User: How can a small protein grip an exposed strand edge, where backbone groups need hydrogen-bond partners and greasy side chains lie beside arginines? That is the problem posed by this site on 4-chlorobenzoate--CoA ligase.

The target sequence is MNVSPDAVEHVLADVDGVAEACVVGLPDDEWGQSVTAVLVLRPGATAPTLATVRAAVAGRLGAPSAPRGVVVVGSLPLRGPGKPDRSAVAVLARDLLAH

The starting 66-residue minibinder is NKPPVTLTLKVKEEKIGEEFLEYAVKNATAFILSPDGDFVKVIAFFPPDGEEERRKAEKYLRKLLQ

This is the structural model for those sequences.
């Protein structure tokens, strides 16, 4: 079952402290890809817990949509005004995980 | 062209509370929370010249995890 990145991103944008969210698939040692939420926080906010992120998504979209991991970054690459570049975000997140 | 300095911790999810996350947000350039079995793998990133910041973060965060 495919996860809708746009739907998850909208749910995550409503989580307290989250300014922007971009959902990407990242390589997973287990099998293929995992759903990862890449977040930018509002100034002064603290990051949500994994439980909060997963509960927010699972509650509104169902458990299969809930991200497995979370990456917090200072900014998201954009492909145009107001729209994160999902491919560039995936590269950014993968580079971070390769460390 | 220097690689970033990193701190990696494997911690139980319940230990990653508000104070832990607040420190990570304020002091790391980026960080990852990745479930790994019964634990969460936390990777915090610092600039290539940020070894002192990494060392301070390790000391502080490990105290929170006691």
């Amino acid at each position: 079952m495919n996860v809708s990145p746009d739907a998850v991103e909208h749910v995550l944008a409503d989580v307290d402290g989250v300014a922007e969210a971009c959902v990407v698939g990242l390589p997973d040692d287990e099998w293929g890809q995992s759903v990862t939420a890449v977040l930018v926080l509002r100034p002064g906010a603290t990051a949500p817990t994994l439980a909060t992120v997963r509960a927010a998504v699972a509650g509104r979209l169902g458990a299969p949509s809930a991200p497995r991991g979370v990456v917090v970054v200072g900014s998201l690459p954009l492909r145009g005004p107001g729209k994160p570049d999902r491919s560039a975000v995936a590269v950014l997140a993968r580079d971070l995980l390769a460390h | 062209n220097k690689p970033p300095v990193t701190l990696t911790l494997k911690v139980k999810e319940e230990k990653i509370g508000e104070e832990f996350l607040e420190y990570a947000v304020k002091n790391a350039t980026a960080f990852i929370l990745s479930p790994d079995g019964d634990f969460v793998k936390v990777i915090a990133f610092f600039p290539p010249d940020g070894e002192e910041e990494r060392r301070k973060a390790e000391k502080y965060l490990r105290k929170l995890l006691q």

Model: The binder's second strand pairs with the target's strand at Val70 and Val72, while its first helix and third strand cover neighbouring surfaces. All structures and binding effects here are computed, not measured. Each round mutates the template, the best binder so far, and only improving rounds are carried forward.

User: Does I16L/F31K/I32V/F45Y increase binding, decrease it or leave it unchanged?

Model: Predicted binding decreases greatly, and no reliable complex emerges. In the template, Phe31 and Ile32 on the pairing strand cover target Val72, Val71, Leu96 and Leu97, while third-strand Phe45 meets target Leu96 and His99. Helical Ile16 only grazes the target. Less hydrophobic cover may be responsible, but no single mutation can be blamed.

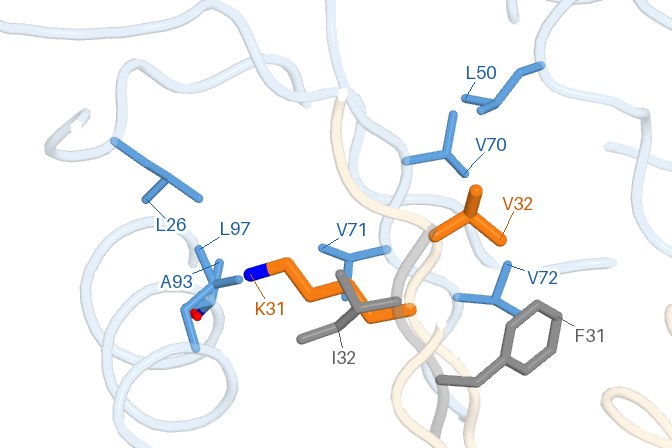
F31K and I32V, overlaid on the template's pose near target Val71 and Val72, with old side chains gray, new ones orange and target residues blue. These views use one predicted model apiece and draw its polar contacts as dashes; only those that persist from model to model count as bonds in the text.

User: True or false: P4N/P35E binds less tightly than the template.

Model: False; it is predicted to bind more tightly and becomes the template. Binder Pro35, on the pairing strand, lay against target Leu50 and Arg68. Glu35 forms salt bridges with target Arg54 and Arg68 and pairs backbones with Arg68. Loop residue 4 loses its contact with target His99, so charge complementarity at 35 is the likelier cause.

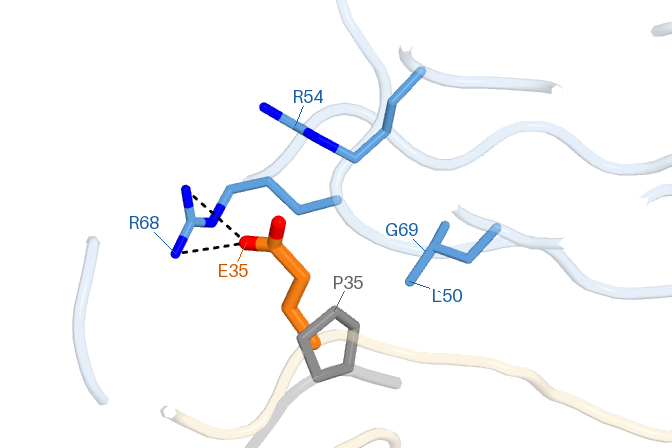
P35E beside target Leu50, Arg54 and Arg68.

User: What consequence does E18L/E22M/F31Y/I32V have?

Model: Modelled binding becomes much weaker. Helical Leu18 and Met22 rest on target Thr46, which the glutamates only brushed, and Tyr31 and Val32 keep their predecessors' partners. Binder Val25 leaves target Leu41, but the contacts hardly explain so large a drop.

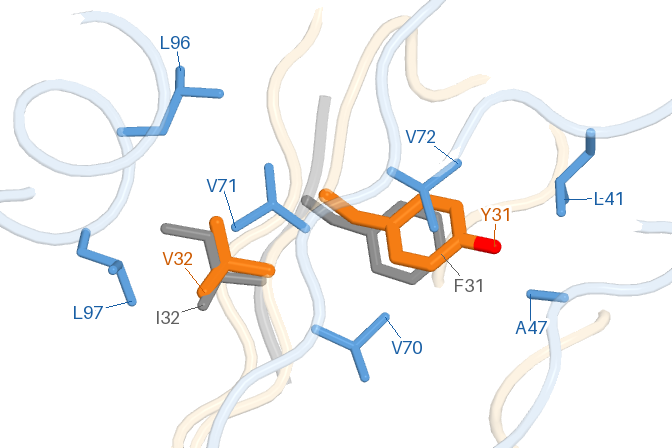
F31Y and I32V near target Ala47, Val71 and Val72.

User: How would you classify the effect of N4P/L33I/E35P/F45I?

Model: As a large predicted decrease. Ile33 still pairs with target Val70, and Ile45 still touches target Leu96. Pro35, having neither charge nor a backbone NH, gives up both salt bridges and the pairing with target Arg68, a plausible cause.

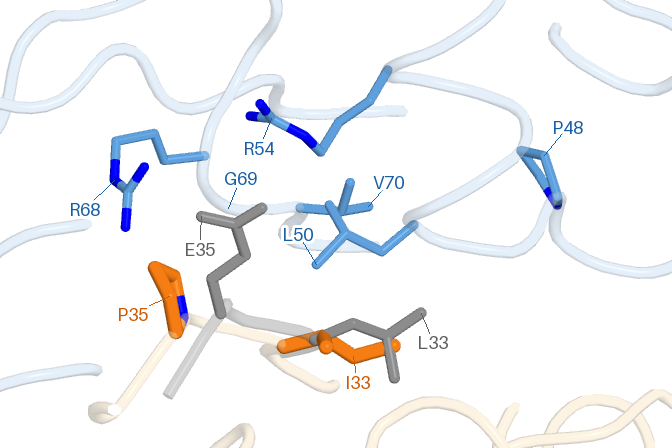
L33I and E35P near target Arg54, Arg68 and Val70.

User: Is it true that E13L/E18D/F45Y binds less tightly?

Model: True, far less tightly by prediction, with no dependable placement. Binder Glu13, in a loop, hydrogen-bonded to the backbone of target Leu50 and Ala51, which a leucine side chain cannot do. The changes at 18 and 45 may also contribute.

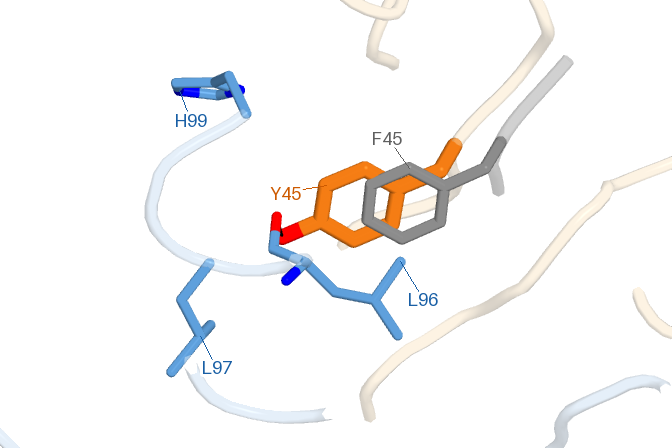
F45Y near target Leu96, Leu97 and His99.

User: What does G17E/I32M/L33I do to binding?

Model: Computed binding becomes stronger, making this the template. Ile33 adds side-chain contact with target Val70 to the existing backbone pairing, and its branched shape suits a strand. Met32 keeps target Val71 but releases Leu96 and Leu97, while helical Glu17 finds no stable partner. The credit cannot be divided.

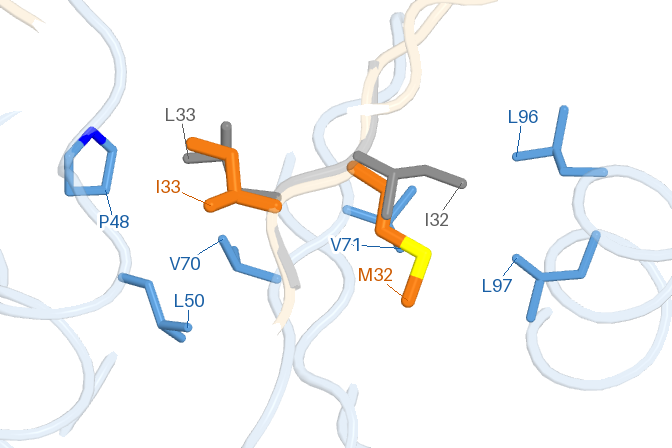
L33I and I32M near target Val70 and Val71.

User: Is binding increased, decreased or unchanged with E13L/E35S?

Model: Sharply decreased in the prediction, which settles on no clear complex. Two polar anchors are replaced together: binder Glu13, which bonded to the target's backbone, and Glu35, which bridged its arginines. Serine is short and uncharged, so it cannot form those bridges.

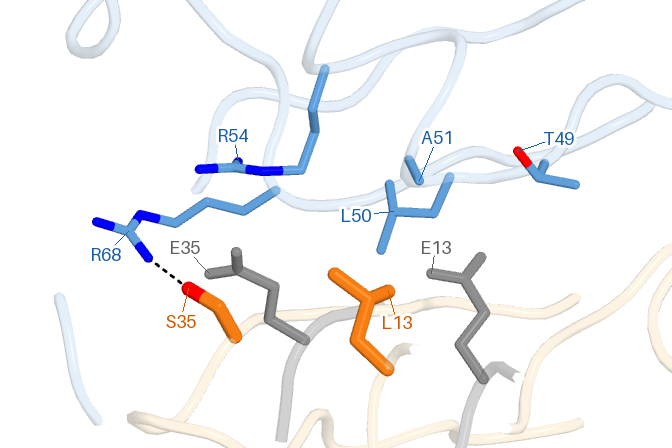
E35S and E13L near target Leu50, Ala51, Arg54 and Arg68.

User: True or false: E35P/A44Y weakens binding.

Model: True, and the predicted loss is large. Pro35 merely rests against target Arg68, without the salt bridges or backbone pairing, and binder Glu13 slips from target Leu50. Third-strand position 44 makes no lasting contact as either residue, which points toward 35.

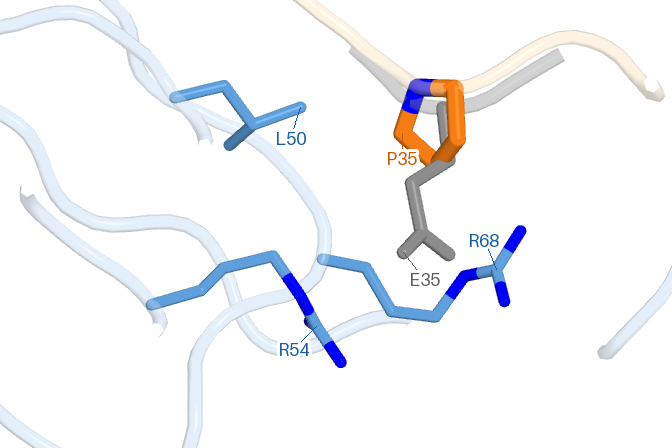
E35P beside target Arg54 and Arg68.

User: What follows from N4P/E17G/I33M/E35P?

Model: Binding is expected to weaken. Met33 keeps the backbone pairing but shifts its side-chain contact from target Val70 to Thr49, and Pro35 again forfeits the salt bridges. Binder positions 4 and 17 barely engage the target before or after.

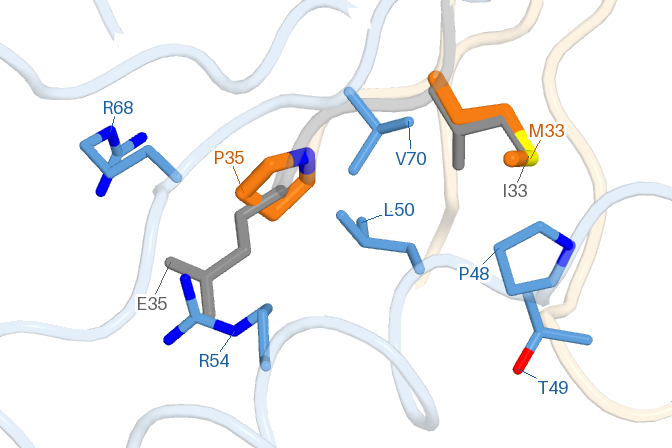
I33M and E35P near target Thr49, Arg54, Arg68 and Val70.

User: Which way does binding move with E13W/E18M/A30L?

Model: Steeply down in the model, with no trustworthy docking. Tryptophan replaces the hydrogen-bonding Glu13, and leucine replaces Ala30, which sat on the pairing strand against target Val73 and Leu96. Either could crowd the interface, though that is inference.

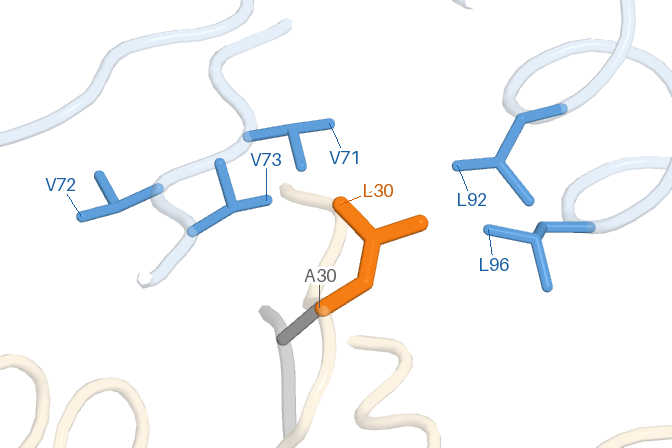
A30L near target Val73 and Leu96.

User: Does E13D/S34G bind less tightly, true or false?

Model: True, according to the prediction. The shorter Asp13 loses Glu13's hold on target Thr49, Leu50 and Ala51, although binder Glu14 and Glu17 take up Thr49. Gly34 skims the target as serine did, but its flexibility may loosen the pairing strand.

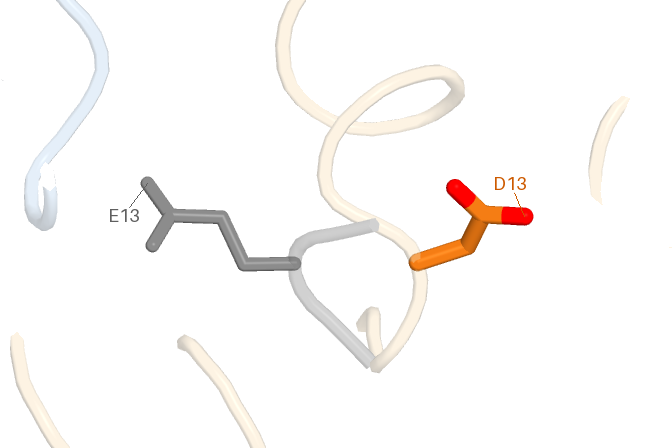
E13D, with the old binder overlaid on the new pose and no target residue near enough to draw.

User: What is the consequence of A30V/M32F/E35Y?

Model: Predicted binding becomes far weaker, and the complex is left uncertain. Larger side chains replace binder Ala30 and Met32, which faced target Val73 and Val71, while Tyr35 has no charge for the arginines. Crowding and lost salt bridges are both plausible.

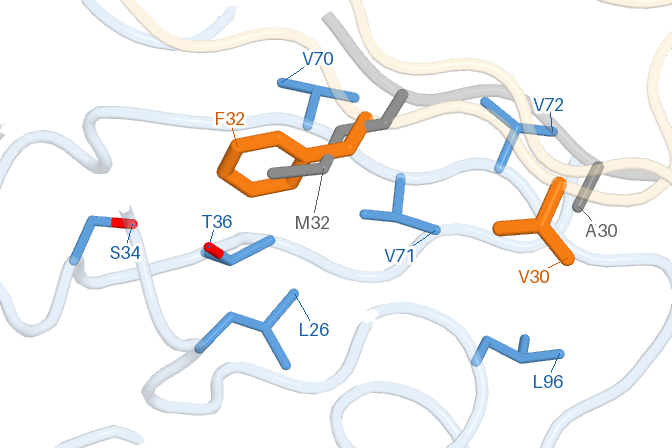
M32F and A30V near target Val71, Val72 and Leu96.

User: How do you classify E13D/M32A/I43R/A44F?

Model: As a predicted increase, so it becomes the template. Ala32 still touches target Val71, and third-strand Arg43 reaches target Leu97, where isoleucine had no steady partner. Phe44 makes no lasting contact. Asp13 again disengages while binder Glu14 and Glu17 meet target Thr49, so that exchange can be tolerated. A smaller residue at 32 may let the strands settle together, but nothing isolates it.

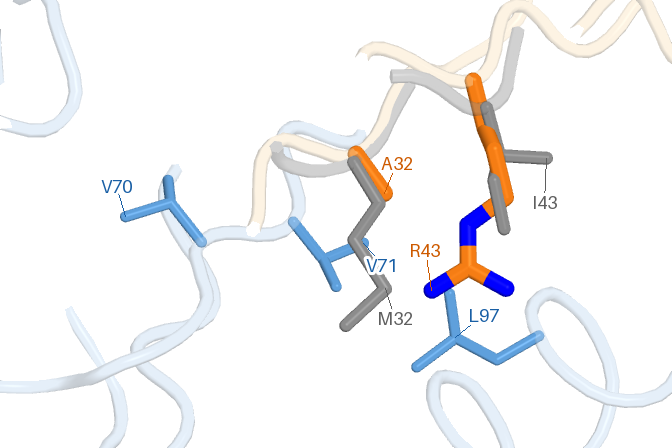
M32A and I43R near target Val71 and Leu97.

User: True or false: E17Y/A32V binds less tightly.

Model: True; modelled affinity falls. Tyr17 keeps Glu17's contact with target Thr49 and its hydrogen bond to the Leu50 backbone, and Val32 still meets target Val71. However, binder Glu14 and Glu18 leave Thr49. New hydrogen bonds from binder Arg43 to the target's backbone apparently do not compensate.

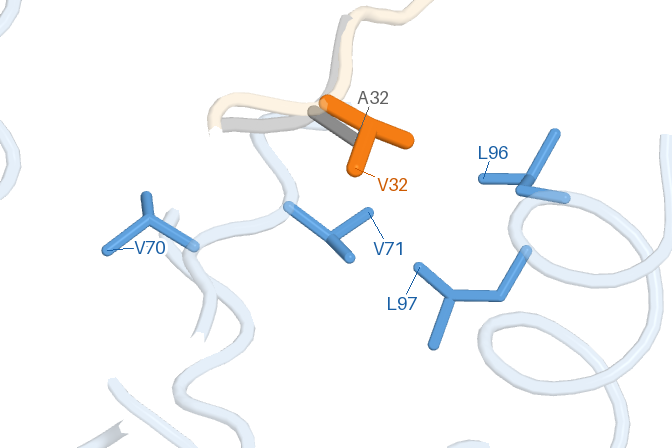
A32V near target Val70 and Val71.

User: How does A32I/I33M/E35P affect binding?

Model: It is computed to weaken. Ile32 adds contact with target Leu97 and Met33 with target Thr49, but Pro35 loses the salt bridges and backbone pairing. The extra hydrophobic contact seems a poor exchange.

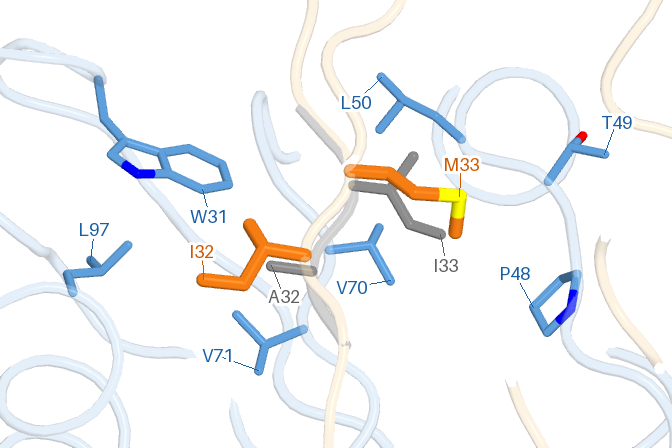
I33M and A32I near target Thr49, Val70, Val71 and Leu97.

User: Does E17K/L21G/R43Q/F45Y raise binding, lower it or leave it alone?

Model: It lowers predicted binding greatly. Lys17 loses target Thr49 and Leu50, and Gly21 removes the leucine that covered target Ala47 and Thr49, so the helix probably loses its seat. Gln43 only grazes target Leu97, although Tyr45 gains a hydrogen bond to the backbone of target Leu96.

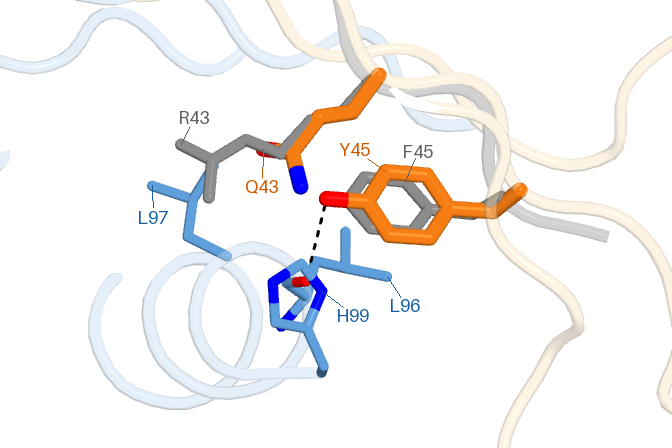
F45Y and R43Q near target Leu96, Leu97 and His99.

User: Which design is best overall?

Model: The one from round 13, which also carries rounds 2 and 6. It has a confidently modelled interface and is predicted to bind far better than the start.

Its sequence is NKPNVTLTLKVKDEKIEEEFLEYAVKNATAFAISEDGDFVKVRFFFPPDGEEERRKAEKYLRKLLQ

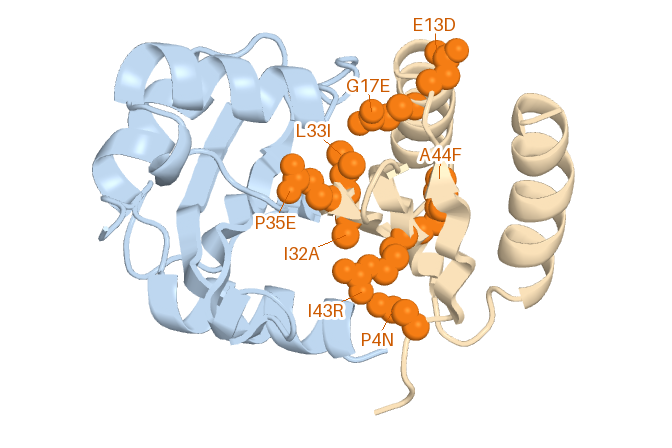
The whole final complex, with the target pale blue, the binder pale orange and side chains that differ from the start as orange spheres.

User: What does this target want from a binder?

Model: The predictions favor a strand that pairs through binder positions 31, 33 and 35 with target Val72, Val70 and Arg68. The best-supported side chain is Glu35, bridging target Arg54 and Arg68; every round replacing it fares worse. Along that strand, the best design has small alanines at 30 and 32, with hydrophobic Phe31 and Ile33.

On the binder's helix, the predictions favor Leu21 over target Ala47 and Thr49, with glutamates at 14 and 17 near target Thr49 and Leu50. On its third strand, Arg43 and Phe45 cover target Leu97 and Leu96.

They disfavor proline at 35, large hydrophobic residues at 13, added bulk at 30 and glycine at 21. Because mutations always come in groups, these preferences remain inferences.